An asparagine, in a loop between a strand and a helix, sat at the centre of the site on this target, a PqqD family protein from Cytophagales. The binder was an antibody Fv. All structures and binding changes described here were predicted by computation, not observed in experiments.

Target: MIYTINSERILFTQLVEEGVVYDTMKNEYVTLNETFFKILKGIDQGKSSREIVAALCQEYNITQDECLRETNEALKVLEEKAYIKVNG

Starting Fv: VH: QVQLVQSGAEVKKPGASVKVSCKASGYSFLFSYMHWVRQAPGQGLEWMGYIDIMSGTAKYHQNFKDRVTMTRDTSISTAYMELSRLRSDDTAVYYCARQYGYFVNDLEDFYWGQGTTVTVSS VL: DIVMSQSPSSLSASVGDRVTITCKSSQSLLDVILRKNLLAWYQQKPGKSPKLLIYWASKLESGVPDRFSGSGSGTDFTLTISSLQPEDFATYYCQQYSKLYTFGQGTKLEIK

Computed backbone of the complex, before any changes:
Amino acid sequence: MIYTINSERILFTQLVEEGVVYDTMKNEYVTLNETFFKILKGIDQGKSSREIVAALCQEYNITQDECLRETNEALKVLEEKAYIKVNG
Amino acid sequence: QVQLVQSGAEVKKPGASVKVSCKASGYSFLFSYMHWVRQAPGQGLEWMGYIDIMSGTAKYHQNFKDRVTMTRDTSISTAYMELSRLRSDDTAVYYCARQYGYFVNDLEDFYWGQGTTVTVSS
Amino acid sequence: DIVMSQSPSSLSASVGDRVTITCKSSQSLLDVILRKNLLAWYQQKPGKSPKLLIYWASKLESGVPDRFSGSGSGTDFTLTISSLQPEDFATYYCQQYSKLYTFGQGTKLEIK
């Protein structure tokens, strides 16, 4: 599955190195943990969900099944908040 | 349904160690932080530290830095807090508390375990 | 690192009273990027886990009665209960989450 950043909802790459996101509809800043920020950064770089999962598994030395399941849940949360969009 | 189930009460002697477990279910364990907070009888809440579940990196309050270790086993969705060189004033209820890790400054989804009583007596 | 001081340490009040509890931090809790004060208030009843009442200094947690309110900025913060109810007998804690985490010493509220 390929996602894109919803640039109408969030401003991602402009803020700081600490994984801060500005939600333009709520007029709020949101701080993300390091892992969640890496997911958004991968999406911004055009990586597929499969590529993002592979990178996280390798970096944190966790099983592929754990990482796939948990990353898919994180992606669902991001989509539900309209921070990312699914592209066909 | 979010659940945090902590291990049972423990009685320890001074100088020993205790390892309290906190088993999580009903949410994305990897993308969360687990805090440990204790409370001595008749006393206030004392934050001990947290662990970033994904990375396994922990941050400790300076008062516990030399005696506490926080770990996790992601394969069984369980976090651990081990306190060594126990003293009688370590007698307390020890709580785990999950912070949803997507949004570090948002306490909206903070969830507490039931507590584990640790008694340290001679 | 950041010291949290609550006052009073205990107080007695009657049902219907307005009560205030104060909390001072040794450093500012205002995050200038987030534009939020990173302070929370908790209620704890005997034998129970703490319950979050307020975060960002003034934001009421879902399900918390609106007789509870939080105010303040920077280093000085206040929890107010506008009309005390019998179920409000508890101990109240402030907590900073700006640099790691620190609780205040607690304020025990007794109902006369």

Binder residues are marked HC or LC for the heavy or light chain, each numbered sequentially; unmarked residues are the target's. Initially, CDR-H3 ran past that asparagine, Asn33, and paired backbones with Thr31. CDR-H1 lay against the helices around Glu70, CDR-H2 covered Tyr60, and CDR-L1 reached Tyr29. This design was the first reference, and only a step that improved on the reference replaced it.

## Step 1: HC 31, HC 100, LC 35

Glutamate in place of HC Phe31, tryptophan in place of HC Tyr100 and lysine in place of LC Arg35 were together predicted to be deleterious. The variant could not be placed reliably on the target. Only HC Phe31 had made steady contacts, nestling among Thr35, Ile39, Glu70, Thr71 and Ala74. A carboxylate in that largely nonpolar patch, beside Glu70, was the likeliest culprit, though it was not tested alone.

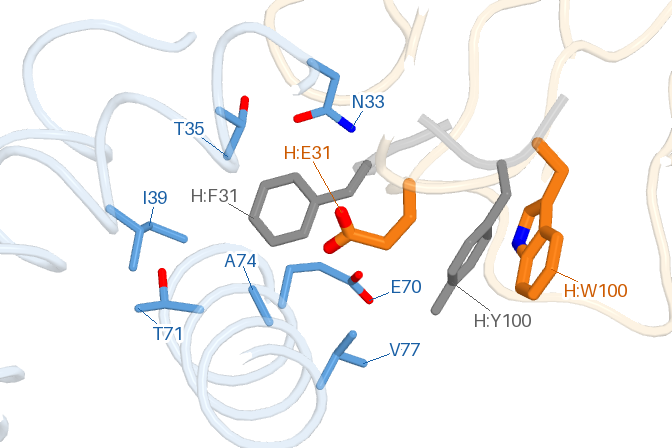
Glutamate in place of HC Phe31 and tryptophan in place of HC Tyr100, with old side chains gray, new ones orange, and target residues including Asn33, Ile39 and Glu70 blue. The close-ups each come from a single predicted structure, whose polar contacts are dashed; the text goes by what most predictions agree on, which may be fewer bonds.

## Step 2: HC 33, HC 55

The modelled interaction got weaker with leucine in place of HC Tyr33 and tyrosine in place of HC Ser55. The original residues had rested against Asn33 and Tyr60, respectively. No trustworthy complex emerged, so lost aromatic packing and crowding near Tyr60 both remained possible causes.

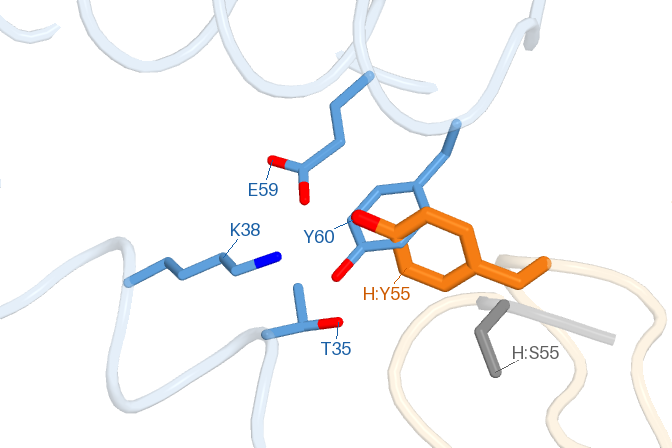
Tyrosine in place of HC Ser55, overlaid on the reference pose near target Glu59 and Tyr60.

## Step 3: HC 55

On its own, methionine in place of HC Ser55 was expected to reduce affinity. Serine had fitted against Tyr60, whereas methionine left the binding geometry uncertain. The longer side chain may have been harder to accommodate in this background.

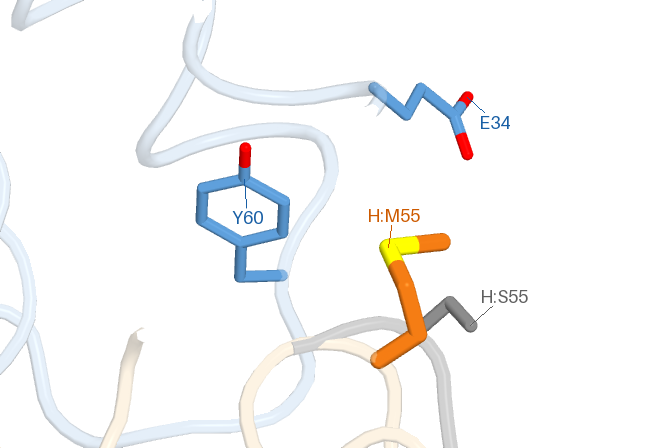
Methionine in place of HC Ser55, with target Glu34 and Tyr60.

## Step 4: HC 107

Proline in place of HC Leu107 was predicted to be damaging. The leucine had no lasting target contact, yet the variant lacked a dependable binding mode. Proline restricts the backbone and removes an amide hydrogen, which could have distorted CDR-H3.

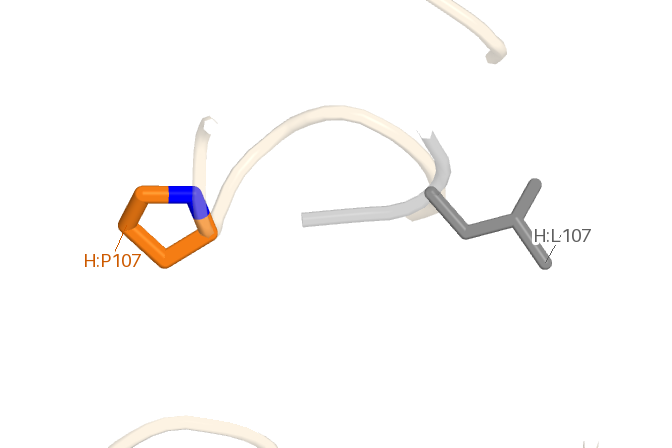
Proline in place of HC Leu107, overlaid on the reference pose, with no target residue close enough to draw.

## Step 5: HC 33, HC 55

Serine in place of HC Tyr33, paired with isoleucine in place of HC Ser55, weakened the modelled interaction. The pair removed a ring from beside Asn33 and added bulk beside Tyr60, but the resulting structure was too uncertain to apportion blame.

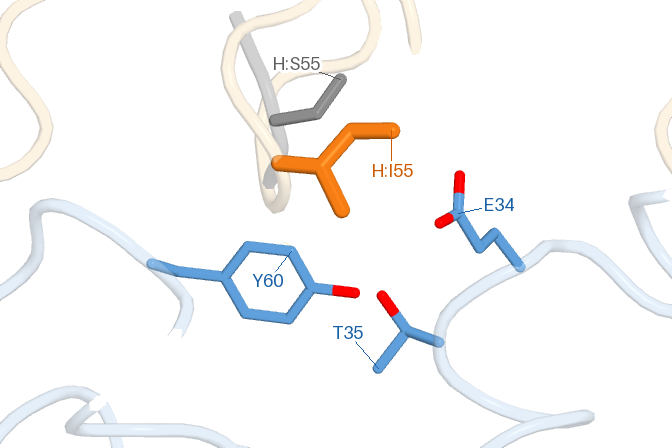
Isoleucine in place of HC Ser55, near target Glu34, Thr35 and Tyr60.

## Step 6: HC 54

Glutamine in place of HC Met54 was predicted to be deleterious. Methionine had lain against Thr35, Tyr60 and Ile62; with glutamine, no convincing arrangement was found. The side chains are similar in length, suggesting that a polar amide suited this hydrophobic spot poorly.

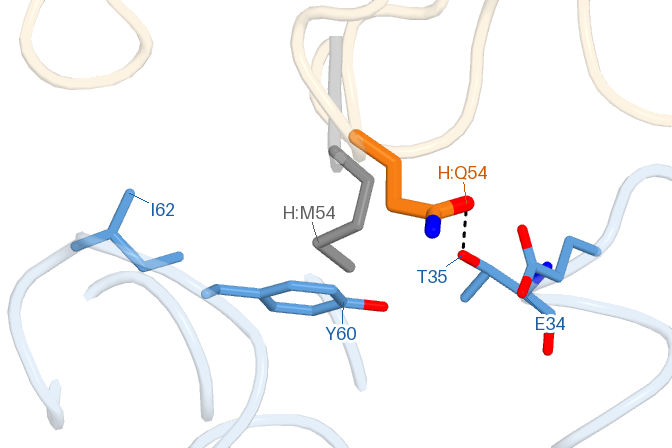
Glutamine in place of HC Met54, beside target Thr35, Tyr60 and Ile62.

## Step 7: HC 28, HC 55, HC 105

Arginine in place of both HC Ser28 and HC Asn105, with methionine in place of HC Ser55, was predicted to be neutral. HC Arg28 exchanged a hydrogen bond to Glu70 for a salt bridge and touched Glu73, but approached the like-charged Arg69. HC Arg105 leaned on Thr31 without the former hydrogen bond, and HC Phe31 slipped off Thr35 and Ile39. Gains and losses plausibly cancelled. HC Met55 met Tyr60 here, so methionine could fit in some settings. The starting design remained the reference.

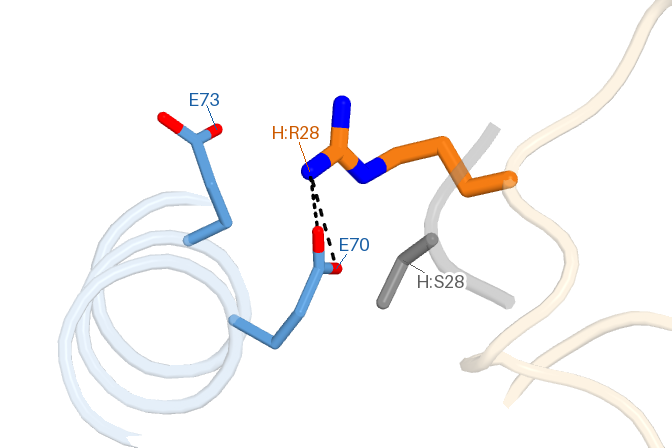
Arginine in place of HC Ser28, with target Glu70 and Glu73.

## Step 8: HC 105

Tyrosine in place of HC Asn105 was expected to enhance affinity, and this design became the reference. Packing against Thr31 replaced the hydrogen bond to it, while HC Tyr102 gained a backbone-to-backbone bond with Asn33. The ring may have seated CDR-H3 better along the strand, outweighing the loss of HC Leu30's backbone bond to Glu70 and HC Phe31's contact with Thr71.

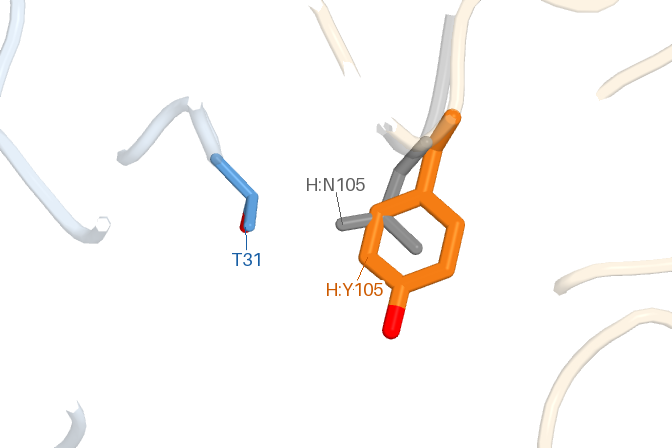
Tyrosine in place of HC Asn105, beside target Thr31.

## Step 9: HC 54

With leucine in place of HC Met54, the modelled interaction got weaker. Leucine still touched Thr35 and Tyr60. Elsewhere, HC Phe31 regained Thr71 and HC Val104 reached Leu32, but HC Tyr102 left Ala74 and HC Phe103 left Phe36. Hydrophobicity alone thus seemed insufficient; methionine's flexible, unbranched shape probably mattered too.

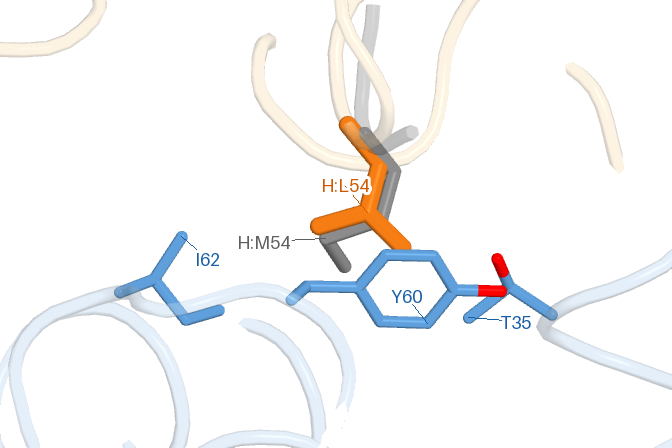
Leucine in place of HC Met54, with target Thr35, Tyr60 and Ile62.

## Step 10: HC 110

Leucine in place of HC Phe110 was predicted to be beneficial and was carried forward. Neither residue, at the base of CDR-H3, engaged the target steadily, and the contacts did not explain the gain.

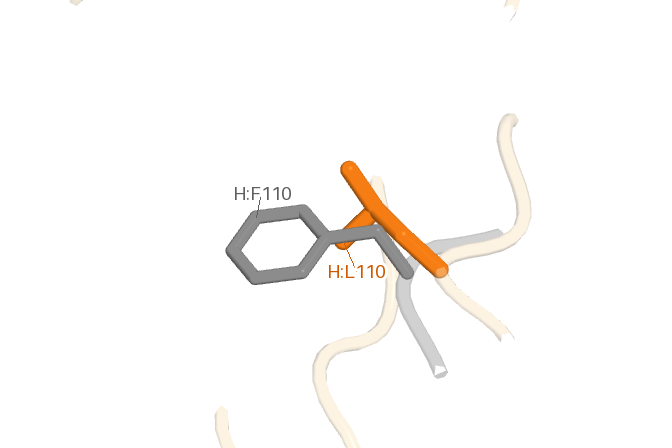
Leucine in place of HC Phe110, with no target residue near enough to show.

## Step 11: HC 52, LC 35

Glutamate in place of HC Asp52 and histidine in place of LC Arg35 were jointly expected to reduce affinity. The aspartate had only grazed Asn33, whereas the longer glutamate brought negative charge near Glu34. In the reference, LC Arg35 lay against Tyr29 and hydrogen-bonded to the side chain and backbone of Asn27; histidine kept none of this. Although LC Ile33 settled onto Tyr29, either the repulsion or the lost contacts could have been responsible.

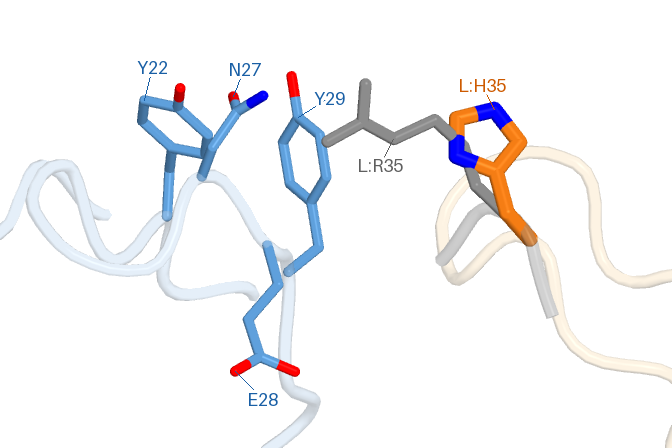
Histidine in place of LC Arg35, near target Asn27 and Tyr29.

## Step 12: HC 102, LC 33

Valine in place of HC Tyr102, with threonine in place of LC Ile33, was predicted to be tolerated, leaving the reference unchanged. Valine preserved the backbone bond to Asn33 and contact with Phe36 but fell short of Ala74 and Val77, and HC Phe31 and HC Phe103 also lost some packing. Perhaps in compensation, LC Thr33 rested on Tyr29, which isoleucine had only brushed, and HC Tyr33 and HC Asp52 hydrogen-bonded to Asn33.

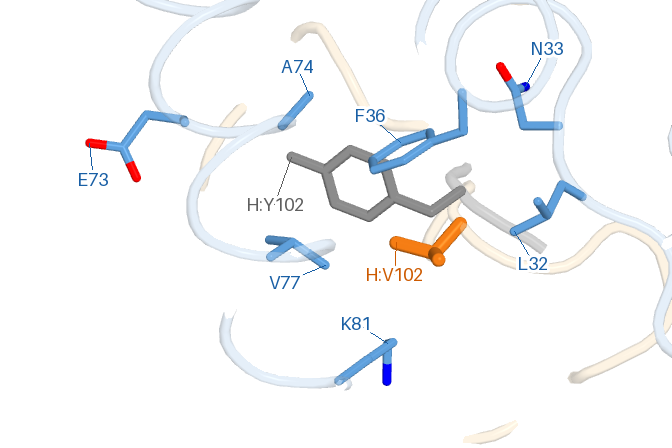
Valine in place of HC Tyr102, with target Asn33, Phe36, Ala74 and Val77.

## Step 13: HC 55, LC 33, LC 59

Threonine in place of both HC Ser55 and LC Lys59, plus leucine in place of LC Ile33, made the modelled interaction stronger, and all were kept. LC Leu33 sat against Val20 and Tyr29, a hydrophobic surface that isoleucine had merely skimmed. HC Thr55 stayed on Tyr60, and neither residue at LC 59 held the target. Asn33 gained hydrogen bonds to HC Tyr33 and HC Asp52, losing its bond to HC Gly101 and packing with HC Val104. Leucine's fit offered a plausible explanation, but no substitution was isolated.

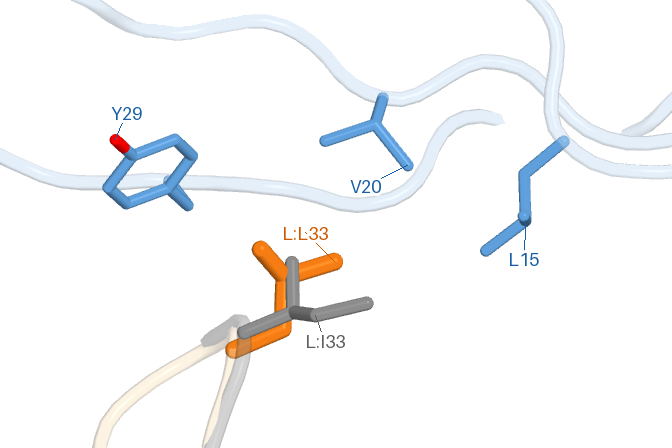
Leucine in place of LC Ile33, beside target Leu15, Val20 and Tyr29.

## Step 14: HC 100, HC 101

Glutamine in place of HC Tyr100 and serine in place of HC Gly101 were predicted to be advantageous, giving a new reference. Glycine had been in only marginal contact with Asn33; serine hydrogen-bonded to it through both backbone and hydroxyl. HC Val104 returned to Asn33 as the bonds from HC Tyr33 and HC Asp52 disappeared. Serine's polar contacts may have helped, although HC Gln100, which like the tyrosine made no steady contact, could have acted indirectly.

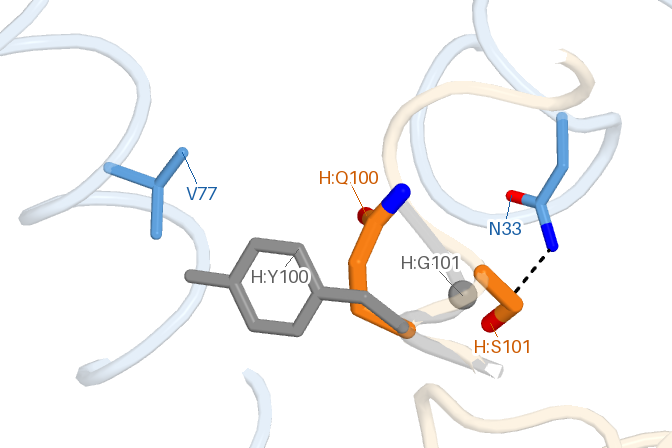
Serine in place of HC Gly101 and glutamine in place of HC Tyr100, with target Asn33 and Val77.

## Step 15: LC 35

Glutamine in place of LC Arg35 was predicted to be neutral and was not retained. By now the arginine only leaned on Tyr29, and glutamine gave that up, suggesting that this contact contributed little.

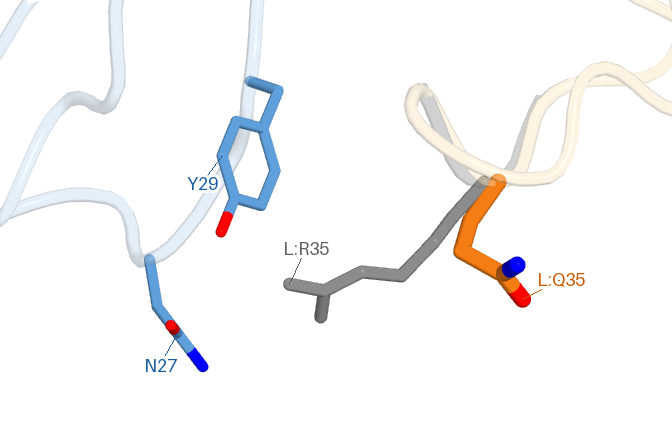
Glutamine in place of LC Arg35, near target Asn27 and Tyr29.

## What the predictions favored

The best design came from step 14 and was predicted to bind far better than the start. It carried HC Thr55, HC Gln100, HC Ser101, HC Tyr105, HC Leu110, LC Leu33 and LC Thr59.

Final Fv: VH: QVQLVQSGAEVKKPGASVKVSCKASGYSFLFSYMHWVRQAPGQGLEWMGYIDIMTGTAKYHQNFKDRVTMTRDTSISTAYMELSRLRSDDTAVYYCARQQSYFVYDLEDLYWGQGTTVTVSS VL: DIVMSQSPSSLSASVGDRVTITCKSSQSLLDVLLRKNLLAWYQQKPGKSPKLLIYWASTLESGVPDRFSGSGSGTDFTLTISSLQPEDFATYYCQQYSKLYTFGQGTKLEIK

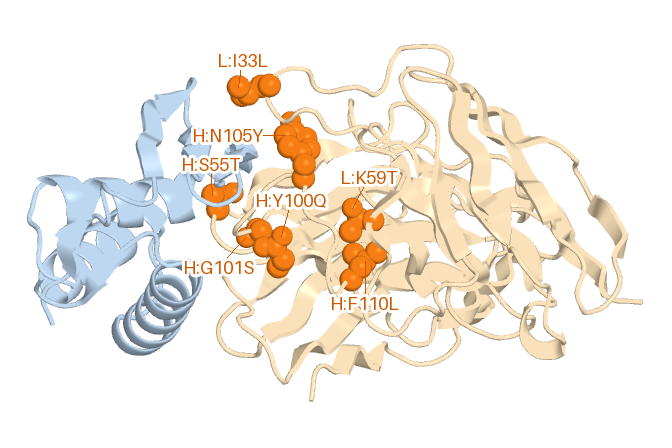
The final complex, with the target pale blue, the binder pale orange and substituted side chains as orange spheres.

The predictions favored a CDR-H3 whose backbone paired with Thr31 and Asn33, with a small hydroxyl side chain at HC 101 (alongside HC Gln100), tyrosine at HC 105 and leucine at HC 110. Around it, they favored hydrophobic cover: HC Phe31 between the helices, HC Phe103 over Leu32 and Phe36, flexible HC Met54 against Tyr60, and leucines at LC 33 and LC 34 on Tyr29. Hydrogen bonds from CDR-H1 held Glu70, and a small serine or threonine was the safest choice at HC 55.

They disfavored glutamine or leucine at HC 54 and proline at HC 107. Less certainly, since these came in combinations, they argued against removing the ring of HC Tyr33 or bringing glutamate near the target's Glu34 or Glu70.